# A nanobody against a charged helical surface

The target, a sensor of an ECF-type sigma factor from Chitinophagaceae, presents a largely helical site where acidic, basic and nonpolar side chains lie close together. A binder must cover the nonpolar surface while compensating the polar groups it takes out of water.

Target sequence: MTKKLLFISLFLLSVFFGTAQPGKVNKTEAIRIAFITRQLNLTPQESQKFWPVYNVYIDELKQVRKSHDEVDDEILFEETILQVRKKYRVEFKKILADDGRVNRTFTVERSFREMLRKELENRKKARQQANRYQ

Starting nanobody: QVQLQESGGGLVQAGGSLRLSCAASGTILSNSMVGWYRQAPGKERELVAGITISGVKRYADSVKSRFTISRDNAKNTVYLQMNSLKPEDTAVYYCAAFPVSRDSPSYWGQGTQVTVSS

Predicted structure:
């Protein structure tokens, strides 16, 4: 068995199944990344290390919530979220080395959701005003 | 349909030990948060133990220090080691997997009976 044949197969599968899907989901995610990068004042070097770790952290929180939807135990849920956050506080400290920015990693999703909510409300008000002049 | 398969249940005397296994094909368990749940007759289902993708473990207070959850990603298997078993641990035990993707369903096993005699 040759490693060259195995690598060629994996490379072709990777290229063949890799697709770019432009759209609203990609644009919203780009806006989220830009917002959080700015809020945390990430350098380019920090961003390359931070984002893979941060995305796994967010995925874990989503999975804890999904499991909570199946069996309602609010205290155990909150304890689990806290333990995930404590684990990732250590990981974020290795990348950022600044306790202030590490602390802000735990609030930036709320800040982004608030920014997005305000933007949607502003668009709704602008549409309602345009309809009144028609 | 992907199915989780529990094994290792049975009848054991109080103070004894059992090890439950939860297996699935592919990588579903290694890419999911996994929980062990139990339901006794006439009671609501409760979380017993959970393990996240990164290995964060949580236990119900009633089993803390007696039960240990673990994951073997190479075997795509999750374990629940149950020590110092008590009659109140008698229940059907289920494993469940909660995949990363929001659009993926949660997966449940059929359950395995654990009976602890006094």
């Amino acid at each position: 068995m040759t490693k060259k044949l195995l690598f060629i197969s994996l490379f072709l599968l990777s290229v063949f199944f890799g697709t770019a899907q432009p759209g609203k989901v990609n644009k919203t995610e780009a806006i989220r990344i830009a917002f959080i990068t700015r809020q945390l004042n990430l350098t380019p070097q920090e961003s390359q290390k931070f984002w893979p770790v941060y995305n796994v952290y967010i995925d874990e929180l989503k999975q804890v919530r999904k499991s909570h939807d199946e069996v309602d135990d609010e205290i155990l849920f909150e304890e689990t979220i806290l333990q995930v956050r404590k684990k990732y506080r250590v990981e974020f400290k290795k990348i950022l080395a600044d306790d202030g920015r590490v602390n802000r990693t735990f609030t930036v999703e709320r800040s982004f959701r608030e920014m997005l909510r305000k933007e949607l409300e502003n668009r709704k008000k602008a549409r309602q005003q345009a309809n009144r002049y028609q | 349909q992907v199915q989780l398969q529990e094994s290792g249940g049975g009848l054991v005397q109080a103070g004894g030990s059992l090890r439950l296994s939860c297996a699935a094909s592919g990588t579903i368990l290694s890419n999911s948060m996994v929980g062990w749940y139990r339901q006794a007759p006439g009671k609501e289902r409760e979380l017993v133990a959970g393990i996240t993708i990164s290995g964060v473990k949580r236990y119900a207070d009633s089993v803390k220090s007696r039960f240990t959850i673990s994951r073997d990603n190479a075997k795509n298997t999750v374990y629940l080691q149950m020590n110092s078993l008590k009659p109140e641990d008698t229940a059907v035990y289920y494993c469940a997997a909660f995949p990363v993707s929001r659009d993926s369903p949660s997966y449940w096993g059929q359950g395995t009976q654990v009976t602890v005699s006094s």

All structures and binding effects described here were computed, not measured. Residues are numbered sequentially along each chain, not by an antibody convention. Each candidate was made from, and compared with, the template, meaning the best design up to that point.

## The CDR3 and CDR2 loops

S106V, in CDR3, left predicted binding about the same. Serine had only grazed target K66 and E70. Valine packed against K66, but binder V100 lost contact with target Q63. The template was retained.

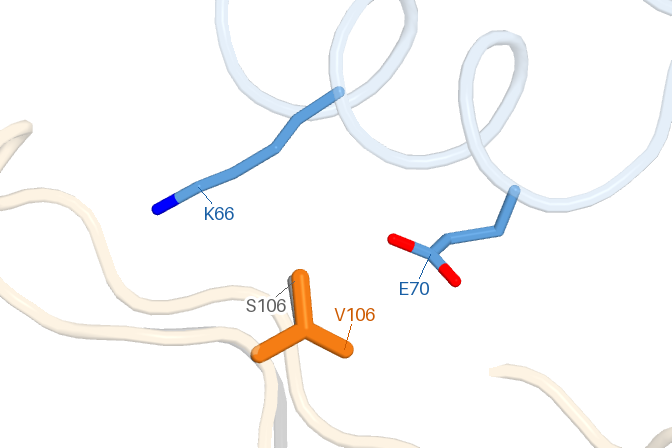
S106V beside target K66 and E70, with the old side chain gray, the new one orange and target residues blue. Dashes in these pictures mark polar contacts in a single prediction; the text follows the consensus of the predictions, so the two can differ.

T52Q with S54D, in CDR2, gave a far poorer predicted binder, with no reliable docking arrangement. Both original residues had hydrogen-bonded to target E60. Glutamine may have been too long, and aspartate may have repelled the glutamate, but their effects could not be separated.

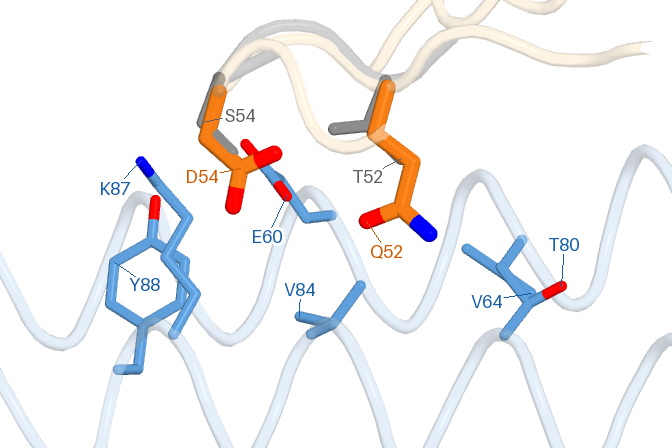
T52Q and S54D, overlaid on the template's pose, near target E60, V84 and K87.

I53H in CDR2 with P99T in CDR3 weakened the modelled interaction greatly. I53 had packed against target Q63, while P99 lay at the fringe of Q63 and K66. The candidate had no dependable pose from which to read new contacts.

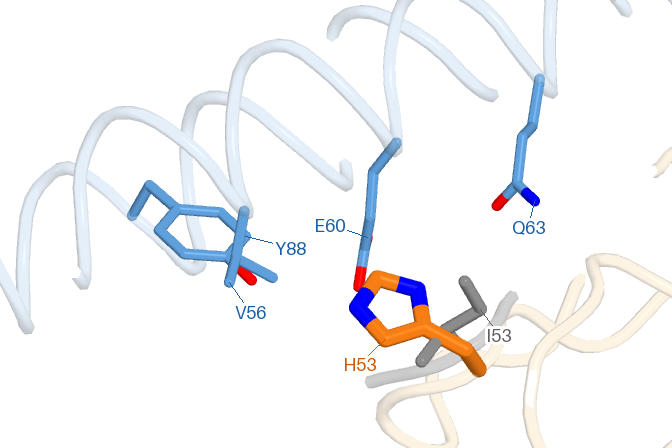
I53H, overlaid on the template's pose, near target E60 and Q63.

S106R made no appreciable difference to predicted binding. Arginine formed salt bridges with target D69 and E70, and binder R45 also paired with E70, while binder S104 lost a backbone hydrogen bond to target K66. Exposed ion pairs may barely repay the cost of shedding water. The substitution was not kept.

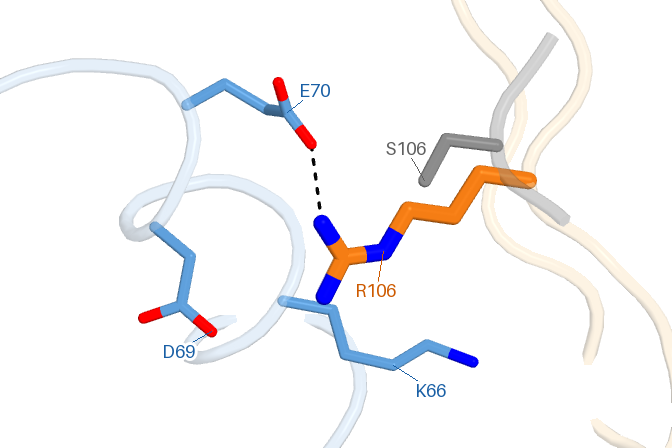
S106R beside target K66, D69 and E70.

P99T alone was expected to hurt severely, again leaving the pose uncertain. Proline's slight contacts did not explain this, but its ring restricts the backbone and may have held CDR3 in shape. P99T could account for the earlier paired result, leaving the effect of I53H unknown.

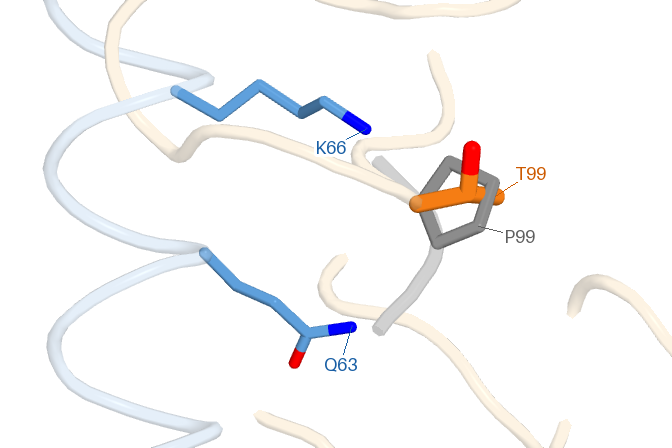
P99T, overlaid on the template's pose, near target Q63 and K66.

T52V with S54F produced a much poorer predicted binder that could not be placed with confidence. Both hydroxyl groups serving target E60 were gone. A covered carboxylate needs hydrogen-bond donors, which neither new side chain offered, though the bulk of phenylalanine may also have mattered.

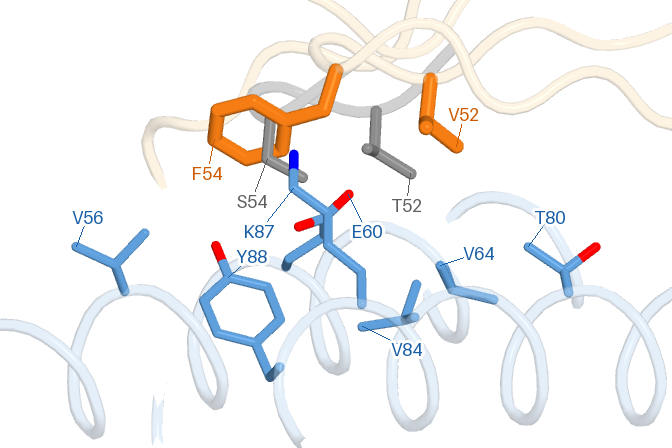
T52V and S54F near target E60, K87 and Y88.

## Around target Q63, T80 and K87

With S32N in CDR1 and P105R in CDR3, the modelled interaction became stronger. Asparagine made a hydrogen bond to target Q63, which serine had hardly reached, while position 105 remained marginal to target K66. Binder V100 gained packing against target K62, and binder F98 and S101 each lost a backbone hydrogen bond. Neither substitution was tested alone, and both entered the template.

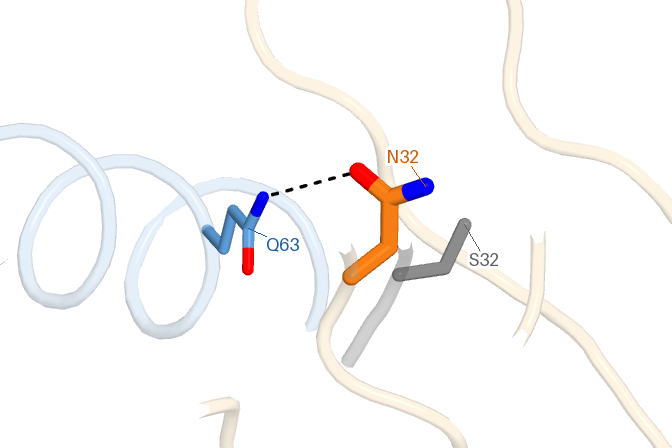
S32N beside target Q63.

R58L, in CDR2, gave a better predicted binder and was also adopted. Arginine had lain across target L76, E79, T80 and Q83, hydrogen-bonding to T80 and the E79 backbone. Leucine kept only the packing against L76 and T80, and binder K64 formed a salt bridge with E79. A compact hydrocarbon plausibly covered this patch at less cost than a flexible, charged side chain.

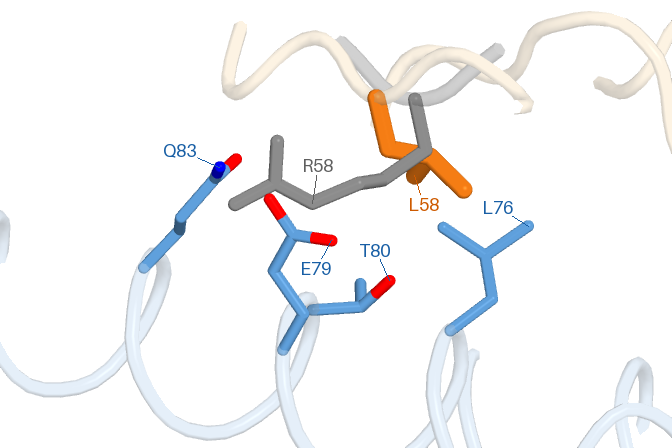
R58L beside target L76, E79, T80 and Q83.

S54W weakened the modelled interaction and was set aside. Tryptophan packed against target V56, K87 and Y88 and preserved the backbone hydrogen bond to target E60. However, serine's side-chain bond to E60 and backbone bond to K87 disappeared. The larger surface apparently did not compensate for these polar contacts.

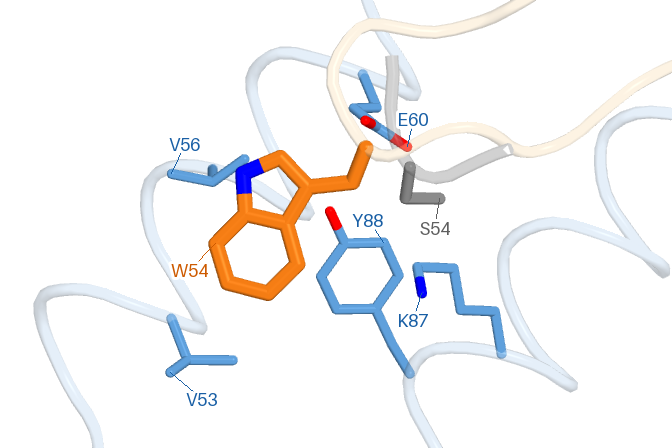
S54W among target V56, E60, K87 and Y88.

## Around target D59 and E60

V100D, in CDR3, was roughly neutral for predicted binding. Valine had packed against target D59, K62 and Q63, whereas aspartate touched only D59, bringing like charges together. Gains elsewhere, including a hydrogen bond from binder Y37 to the backbone of target S67, may have offset this. The template stayed unchanged.

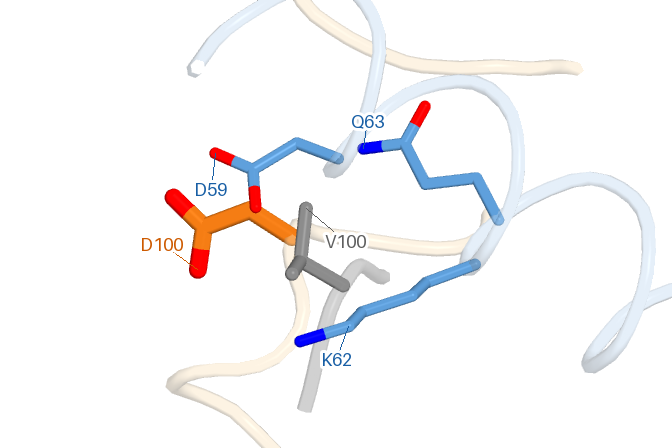
V100D beside target D59, K62 and Q63.

I53P together with V100D was expected to help, and this candidate became the template. Isoleucine had by then been packing against target V56 and E60, and proline kept only the E60 contact. D100 again sat near target D59. Binder R45 gained a salt bridge with target E70, while three hydrogen bonds to target Q63 were lost. Since V100D alone had been neutral, proline made the difference in this background, perhaps by stiffening the turn between T52 and S54.

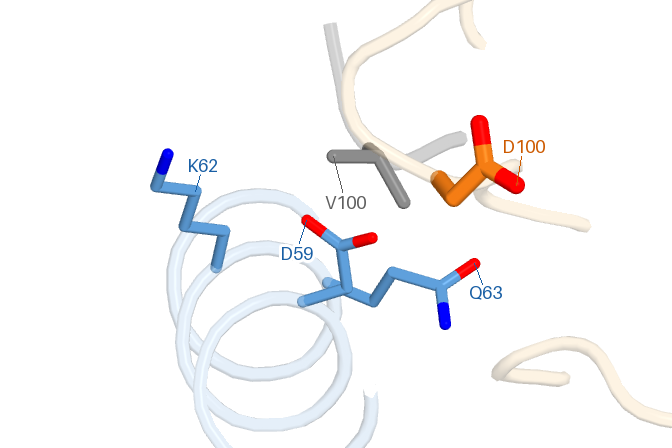
V100D beside target D59, K62 and Q63.

## Packing across the three loops

M33T in CDR1 with L58T in CDR2 made a far poorer predicted binder, without a trustworthy pose. Methionine had covered target Q63, V64 and S67, and leucine had covered L76 and T80. The shorter, more polar threonines probably left these patches underfilled, though either substitution could have dominated.

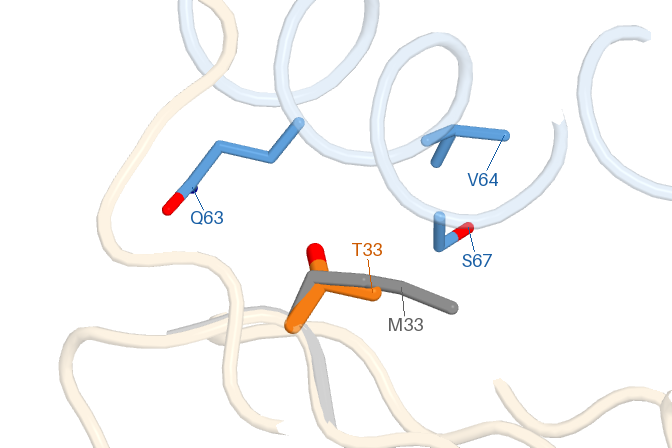
M33T, overlaid on the template's pose, near target Q63, V64 and S67.

S54P with L58M sharply weakened the modelled interaction. Proline, lacking both a hydroxyl and a backbone NH, touched target E60 and K87 but made none of serine's hydrogen bonds. Methionine reached target T80 but not L76, and binder M33 lost target V64. Polar and nonpolar contacts suffered together, so neither substitution could be singled out.

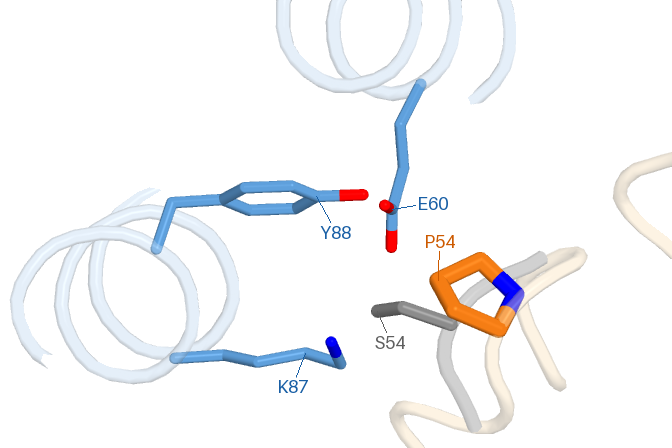
S54P beside target E60, K87 and Y88.

V56F, in the binder's CDR2, was expected to hurt. Valine had fitted against target Q83, V84 and K87. Phenylalanine lay against T80 and Q83 instead, and binder S54 lost its backbone hydrogen bond to K87. The ring was probably too large for valine's niche.

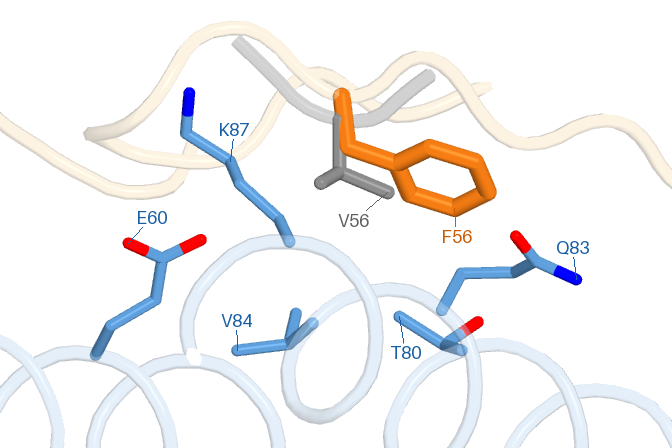
V56F among target T80, Q83, V84 and K87.

After F98G and D100E in CDR3, the modelled interaction was much weaker. Glycine made no persistent contact where phenylalanine had covered target K66 and S67. Glutamate left target D59 and made a backbone hydrogen bond to K66, while binder P99 lost its own. Lost aromatic packing and a looser loop were plausible causes, but the substitutions were not separated.

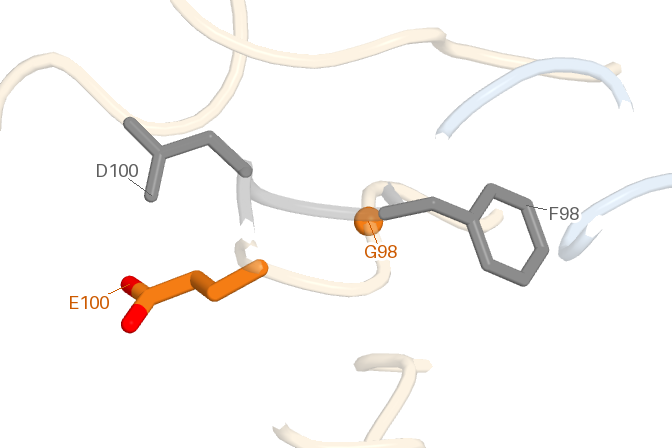
F98G and D100E, with the old binder overlaid on the new pose and no target residue near enough to draw.

N31T with V34T, in CDR1, yielded a poorer predicted binder and was not adopted. Neither position touched the target consistently before or after, so the contacts offered no explanation.

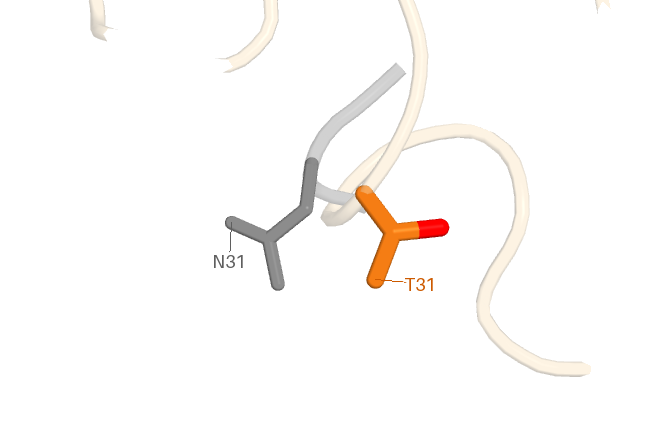
N31T, with the old binder overlaid on the new pose and no target residue near enough to draw.

## The assembled interface

The best design carried S32N, I53P, R58L, V100D and P105R. It was a far better predicted binder than the starting nanobody, with a confidently modelled interface.

Final sequence: QVQLQESGGGLVQAGGSLRLSCAASGTILSNNMVGWYRQAPGKERELVAGITPSGVKLYADSVKSRFTISRDNAKNTVYLQMNSLKPEDTAVYYCAAFPDSRDSRSYWGQGTQVTVSS

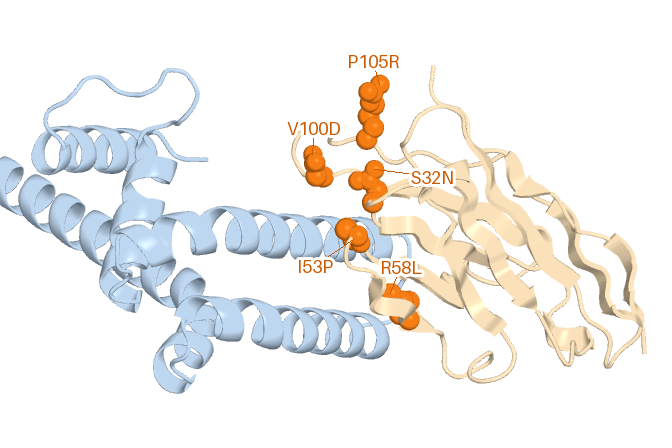
The final complex, with the target pale blue, the binder pale orange and the substituted side chains as orange spheres.

The predictions favored small hydroxyl side chains at binder positions 52 and 54, donating hydrogen bonds to target E60, with proline between them. They favored compact hydrophobic residues nearby: binder V56 against target V84 and K87, and binder L58 against target L76 and T80. Binder M33 and F98 covered the stretch from target Q63 to S67, though each was replaced only as part of a pair. In the framework, Y37 and L47 packed around target V71, while R45 and K64 paired with target E70 and E79.

Binder positions 100 and 106 tolerated both nonpolar and charged residues, and extra salt bridges alone promised little. The predictions argued against bulky aromatics at 54 or 56, against stripping target E60 of its donors, against shrinking the main packing residues, and against replacing the CDR3 proline at 99 with threonine.